# Substitutions in a minibinder against a PadR family transcriptional regulator

The target was a PadR family transcriptional regulator from Poribacteria bacterium.

Target sequence: MQNQKPESVLSLAILGLVSQHPRSGYDLRKTFATTPMGHFSSSPGAIYPALKRLEERGLVEGKTEGGDTLKPKRVFGLTDDGLETLRGELRRPITRDDVIWHVEALVLRFAFMGDVLGRPATLEFLGAFRDRMAEYLPTLEQTAQELKDEGRTHAAVAVSHGLEQYRAHIRWATAATQTLSQDDDRE

Starting binder sequence: MTLAEIAIKFVAKKAPIGSIFLVPIAEKNVADSGGDDEKLMAKLKDFLGELFDEFLEFYKEELEKEQ

Co-folded model of the target and the binder:
């Protein structure tokens, strides 16, 4: 029986970043501190412990860069197991819980998927993303209407903001599917 | 703290910033339960999905803090 829990969002982000090219722990901290990737780290201090845990699990491997006579730094790359773990996480089916509680993780998976899994898997992901969002939308619509009928107008407006986010996700996935289906190989 | 209060606290802690609307939804689930903790627990199980086990641990911890 398969017993593995999904990777944490931070672990997924680190594996994805390292998959693009080897990175030092400092480079990773800087990326999380200075870019939108920071959404996936709870604190600046979380990066090194997460990286250490990934190394202990054999998913990344540190190597000294810059030679012995220079100021060396440890640069981390994916192991074969790390790449297979990343591929597995990117291929995981999209669930109802994902679209309710982990939407940002889904967008993160998309960001890494093209280079790691290729276009056919990316198109399949976009279709599933769109479908799972669309399946949840009626629940939100019903909730907003019930709140309105109960006289809870501010709560209904708050839920309507969520409705618009899901509609935007659906529009984005539809457009992305069209773009990637028609895109010539430019790299 | 009541089950209702602990549930709202948990949802507020777990909701991503972009999904803060989940708090009003949790509050509606509380209101719909009408003070019936068994009904509320069933609604929370459905709403939280895979997070429900984590909620049960959080709930136990919060009750222990009050003792």

All structures and binding changes described here were predicted by computation, not observed in experiments.

## The loop before helix 2

The first variant, Pro16Val, replaced a binder loop proline that lay against the target's Trp101. In predicted binding, it was a regression from the baseline, the starting design. Valine lost the tryptophan contact and only grazed the target's Glu104, suggesting that the proline ring supplied a packing surface, a suitable loop shape, or both. Proline stayed.

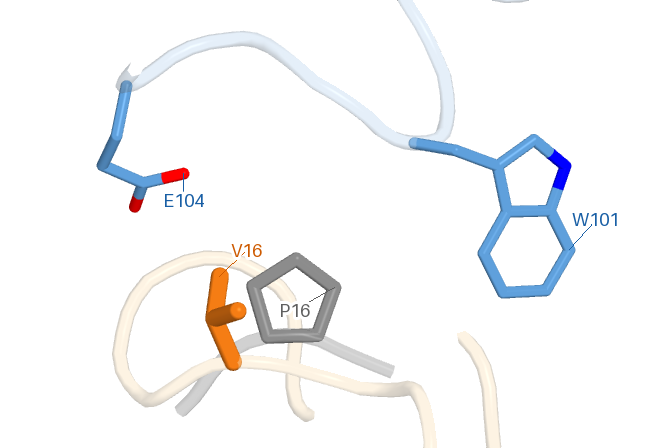
Pro16Val near target Trp101 and Glu104, with the old side chain in gray, the new one in orange and target residues in blue. Here and below, any dashes link polar atoms that lie close in one sampled model; some don't hold up in repeat predictions, and the text doesn't count them.

## Along helix 2

Ile25Arg changed a residue in light contact with the target's Tyr136, Leu140, Thr143 and Val159. As a result, a great deal of predicted affinity was lost, and isoleucine was retained. The variant could not be placed reliably on the target, so there were no new contacts to interpret. A long, charged side chain was probably hard to accommodate in such largely nonpolar surroundings.

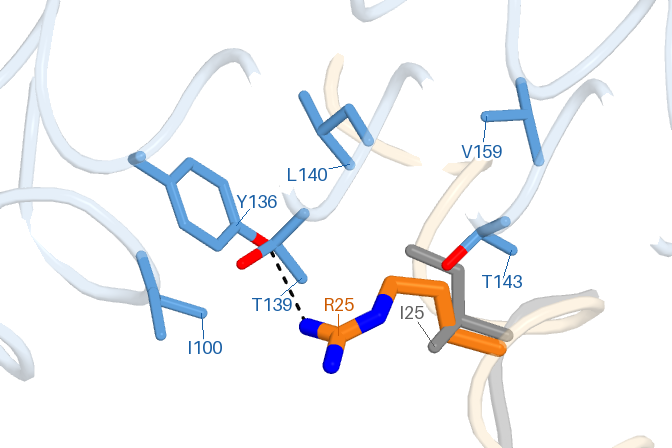
Ile25Arg with target Tyr136, Leu140, Thr143, Val159 and their neighbors.

Glu27Leu removed an acid that just brushed the target's Arg152. When it was introduced into the baseline, modelled binding held roughly steady, and it was not adopted. Leucine made the same marginal contact, so the glutamate had apparently gained little from the nearby positive charge.

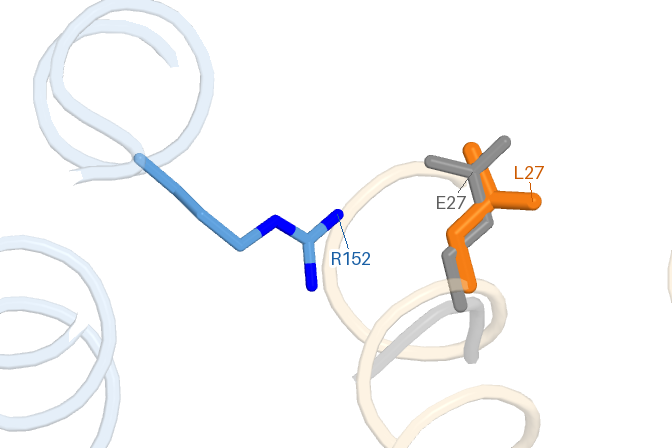
Glu27Leu beside target Arg152.

Ile25Tyr put an aromatic ring where isoleucine had loosely met the target's Tyr136, Leu140, Thr143 and Val159. Predicted affinity turned out lower, and isoleucine again stayed. Tyrosine did pack against target Thr139, Leu140 and Thr143, and binder Asp46 gained a backbone hydrogen bond to target Arg96, so the contacts alone did not explain the loss. Since tyrosine and arginine are both larger and more polar than isoleucine, the site may prefer a compact hydrophobic residue.

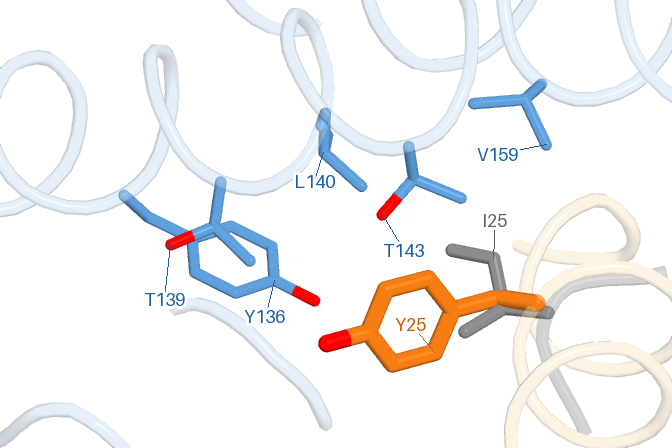
Ile25Tyr with target Tyr136, Thr139, Leu140, Thr143 and Val159.

Glu27Arg reversed the charge of the glutamate at the fringe of the target's Arg152. It was computed to enhance affinity and became the baseline. The arginine itself still hardly reached Arg152, but binder Ile17 now packed against target His39, and binder Ile20 against target Ala158 and His161. Charge pairing could not explain a benefit from placing one arginine near another, and removing the acid had not been enough with leucine. A small adjustment in how the binder sat may have been responsible.

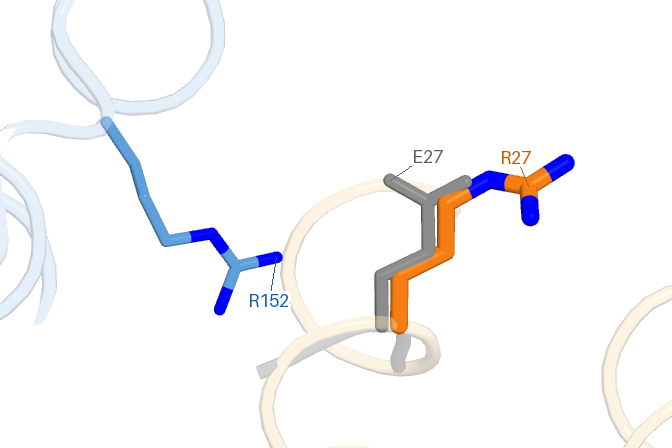
Glu27Arg beside target Arg152.

## The loops around target Trp101

Ile17Gly and Glu50Asp were made together. Binder Ile17 had rested on target His39, while binder Glu50 had packed against target Asp97 and made a backbone hydrogen bond to it, despite their like charges. The pair was a predicted improvement on the baseline, and both were carried forward.

Gly17 made a backbone hydrogen bond to target Glu104. Asp50 kept the Asp97 contacts and added a hydrogen bond to target His102, though it also lay near the negative charge of target Asp98. Binder Phe47 gained a backbone hydrogen bond to target Trp101, and binder Leu51 reached target His102. Packing was lost between binder Lys14 and target Trp101, and between binder Leu22 and target Ile100. Glycine's flexibility and aspartate's shorter reach may have improved hydrogen-bond geometry, but neither substitution could be credited separately.

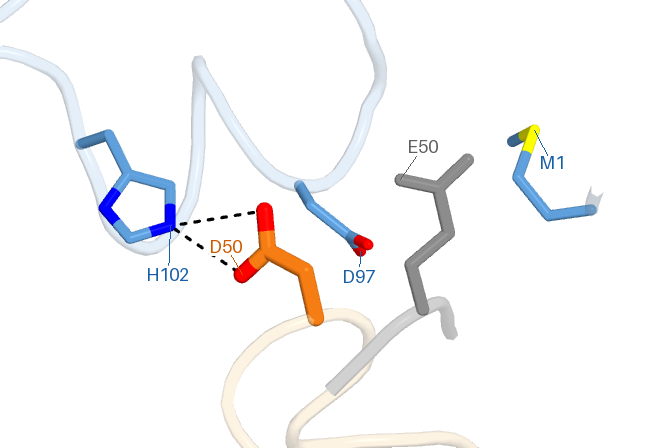
Glu50Asp with target Met1, Asp97 and His102.

Leu51Ile altered the adjacent loop residue, which lay against the target's Trp101 and His102. Predicted affinity was gained as a result, and the substitution joined the baseline. Isoleucine packed against Trp101 alone, so no added contact accounted for the gain. Its branching close to the backbone may have steadied the loop or fitted the indole ring better.

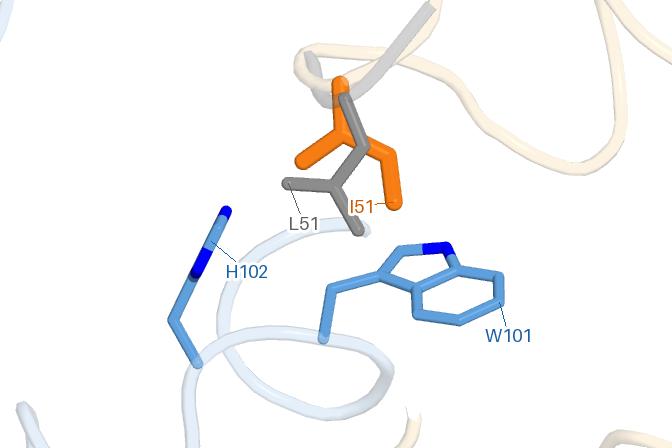
Leu51Ile with target Trp101 and His102.

## The edge of helix 2

Pro24Ala replaced a proline seated on the target's Ala155. With alanine introduced, modelled binding stayed about level, and the baseline kept proline. Alanine only skimmed target Ala155, Ala158 and Val159, while binder Lys28 picked up packing against target Thr143. These shifts may have offset each other.

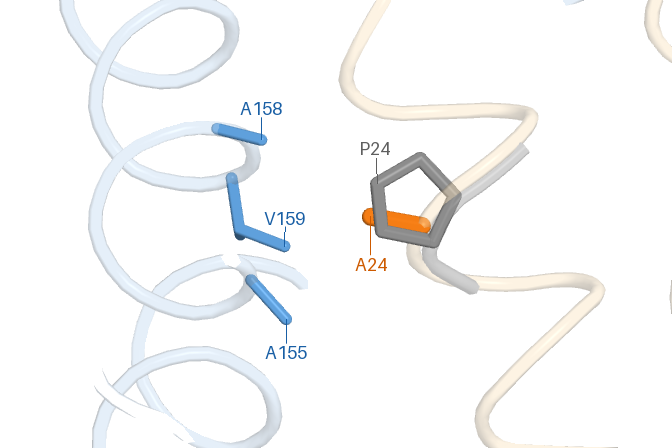
Pro24Ala with target Ala155, Ala158 and Val159.

Ala31His enlarged a side chain that scarcely reached the target's Arg152. Computed affinity came out essentially unchanged, and alanine stayed. Histidine engaged Arg152 no more closely, as might be expected at the rim of an interface.

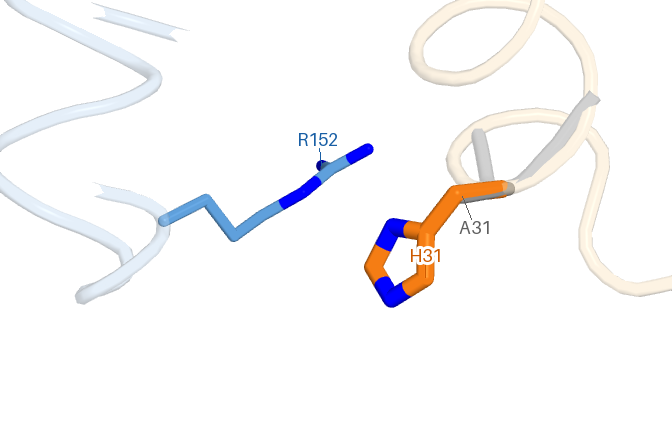
Ala31His beside target Arg152.

## Helices 3 and 4 and the interface loops

Phe47Ile changed a helix 3 residue that both packed against the target's Trp101 and made a backbone hydrogen bond to it. The variant was predicted to reduce affinity and was set aside. The hydrogen bond survived, but the packing did not. Binder Ile20 also lost its packing against target Ala158, although binder Leu22 regained target Ile100. Isoleucine probably could not cover the tryptophan as the broad phenyl ring had.

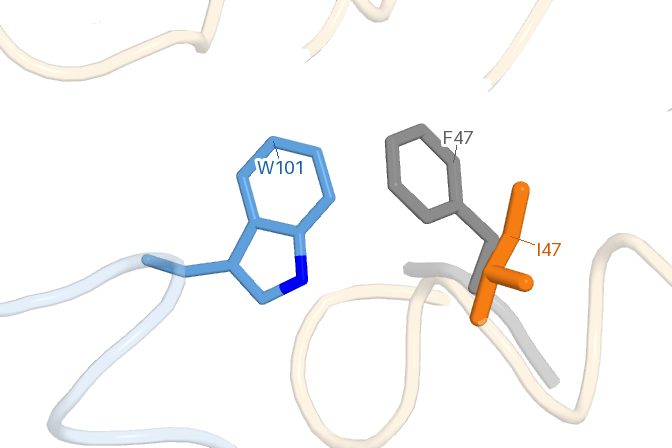
Phe47Ile beside target Trp101.

Glu66Ser, in helix 4, replaced a residue with no persistent target contact. Predicted binding showed no real change from the baseline, which was kept. Serine made no lasting contact either, presumably because the position lay outside the interface.

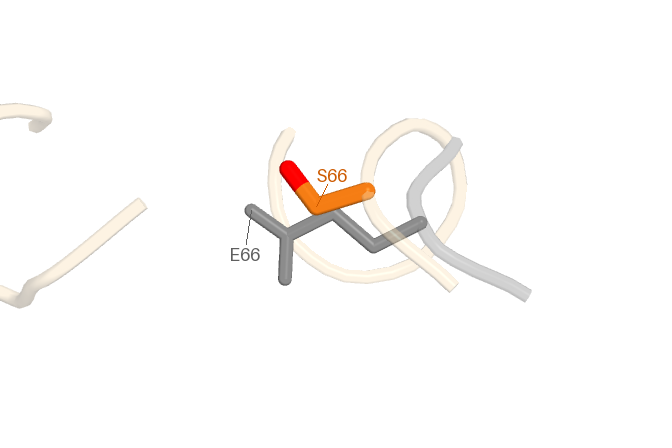
Glu66Ser, with no target residue near enough to draw.

Pro16Ile and Phe47Val together replaced binder rings that rested on the target's Trp101, with Phe47 also making its backbone hydrogen bond. The result was a large loss of predicted affinity, and neither was kept. Ile16 had no stable target contact, and Val47 retained only the hydrogen bond. Binder Gly17 lost its bond to target Glu104, and binder Ile20 its packing against target Ala158 and His161, though binder Lys14 returned to Trp101. The share due to each substitution was unknown, but the result agreed with the single variants in suggesting that both rings helped seat the tryptophan.

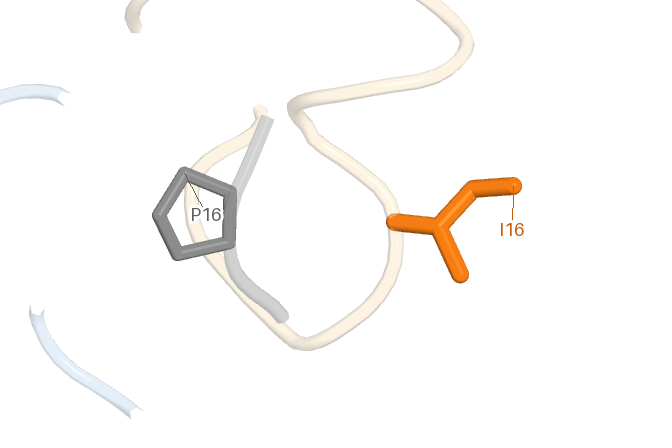
Pro16Ile, with the old binder laid onto the new pose and no target residue near enough to draw.

Asp50Ser removed a charge close to the target's Asp97 and Asp98. The aspartate had also made packing and backbone contacts with Asp97 and a hydrogen bond to target His102. When serine was introduced, modelled binding declined, so aspartate stayed. Serine kept the Asp97 contacts and added a hydrogen bond there, but the His102 bond disappeared, as did the backbone bond from binder Phe47 to target Trp101. Those losses apparently outweighed both the relief of repulsion and new packing by binder Lys14, Leu22 and Ile25.

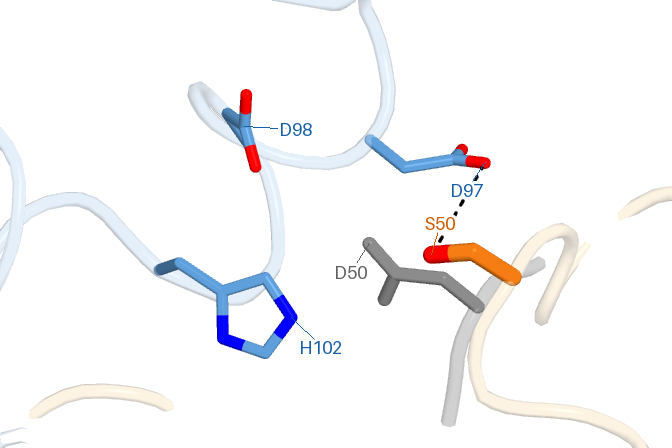
Asp50Ser with target Asp97, Asp98 and His102.

## Polar and aromatic positions on helix 2

Ser33Ala removed a hydroxyl from a residue that made no consistent contact with the target. It was computed to be about neutral for affinity and was not retained. Alanine likewise stayed clear, so the target probably had little way to sense the difference.

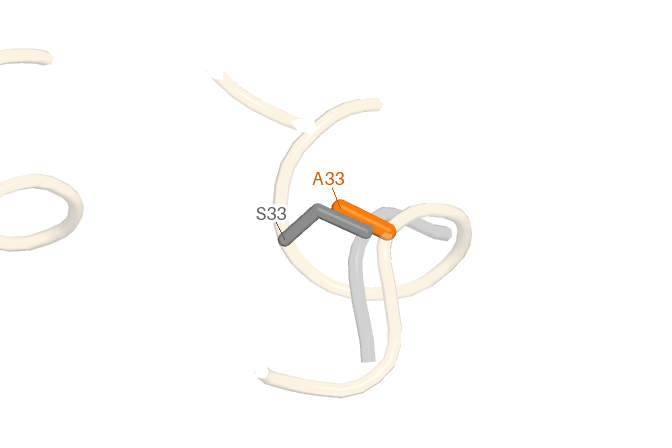
Ser33Ala, with no target residue near enough to draw.

Lys28Arg changed a residue that packed against the target's Glu146 and Leu147 and formed salt bridges with its Glu146 and Glu150. In predicted binding, this was a step back from the baseline, and lysine stayed. Arginine preserved all those interactions, binder Ile25 gained packing against target Thr143, and binder Asp32 no longer sat close to the like charge of Glu150. The contacts therefore did not explain the decline, though the bulkier guanidinium group may have fitted less comfortably.

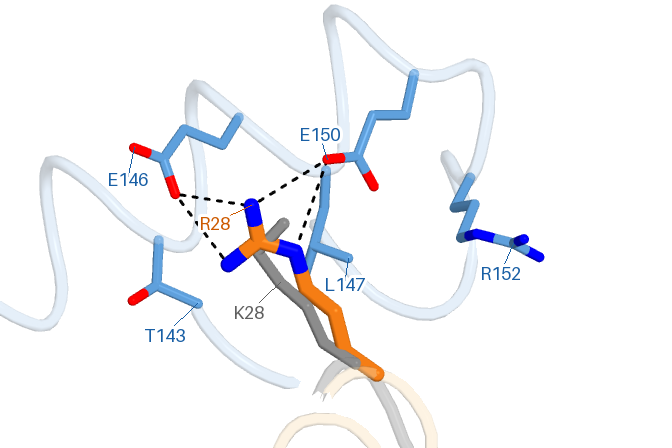
Lys28Arg with target Thr143, Glu146, Leu147, Glu150 and Arg152.

Phe21Tyr added a hydroxyl to a ring nestled among the target's Leu140, Val159, Gly162 and Tyr166. Predicted affinity turned out much the same, and phenylalanine was kept. Tyrosine preserved the packing and hydrogen-bonded to Tyr166, while binder Leu48 gained a backbone hydrogen bond to target Trp101. The new bonds may only have repaid the cost of taking the hydroxyl out of water.

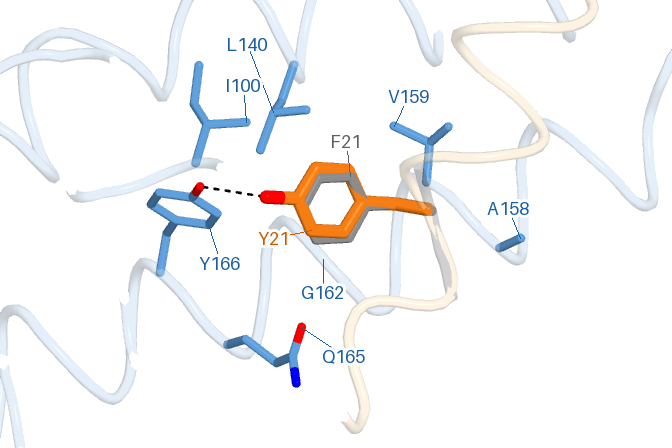
Phe21Tyr with target Leu140, Val159, Gly162, Tyr166 and their neighbors.

## The whole interface

The best design carried Ile17Gly, Glu27Arg, Glu50Asp and Leu51Ile. It was predicted to bind far better than the starting design, and its interface was modelled with confidence.

Final binder sequence: MTLAEIAIKFVAKKAPGGSIFLVPIARKNVADSGGDDEKLMAKLKDFLGDIFDEFLEFYKEELEKEQ

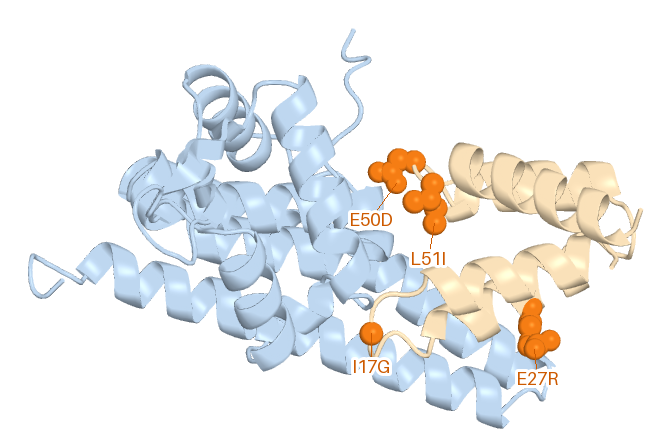
The final complex, with the target in pale blue, the binder in pale orange and side chains that differ from the start as orange spheres.

The predictions favored surrounding the target's Trp101 with nonpolar side chains, supplied by binder Val11, Pro16, Leu22, Phe47, Leu48 and Ile51. Proline at 16, phenylalanine at 47 and isoleucine at 51 were preferred to the alternatives tried. On the target surface around Leu140 and Val159, they favored an aromatic ring at binder position 21, either phenylalanine or tyrosine, and a compact hydrophobic residue at 25, with binder Ile20 and Pro24 packing nearby.

The favored polar contacts were backbone hydrogen bonds from binder Gly17 and Gly18 to target Glu104 and Gln165, bonds from binder Asp50 to target Asp97 and His102, and salt bridges from binder Lys28 to target Glu146 and Glu150. Arginine was preferred at binder position 27 for unclear reasons, while the substitutions at 24, 31, 33 and 66 mattered little. The predictions argued against trading the rings at 16 and 47 for branched aliphatic side chains, putting large polar residues at 25, or using serine at 50 or arginine at 28, even where such changes added contacts.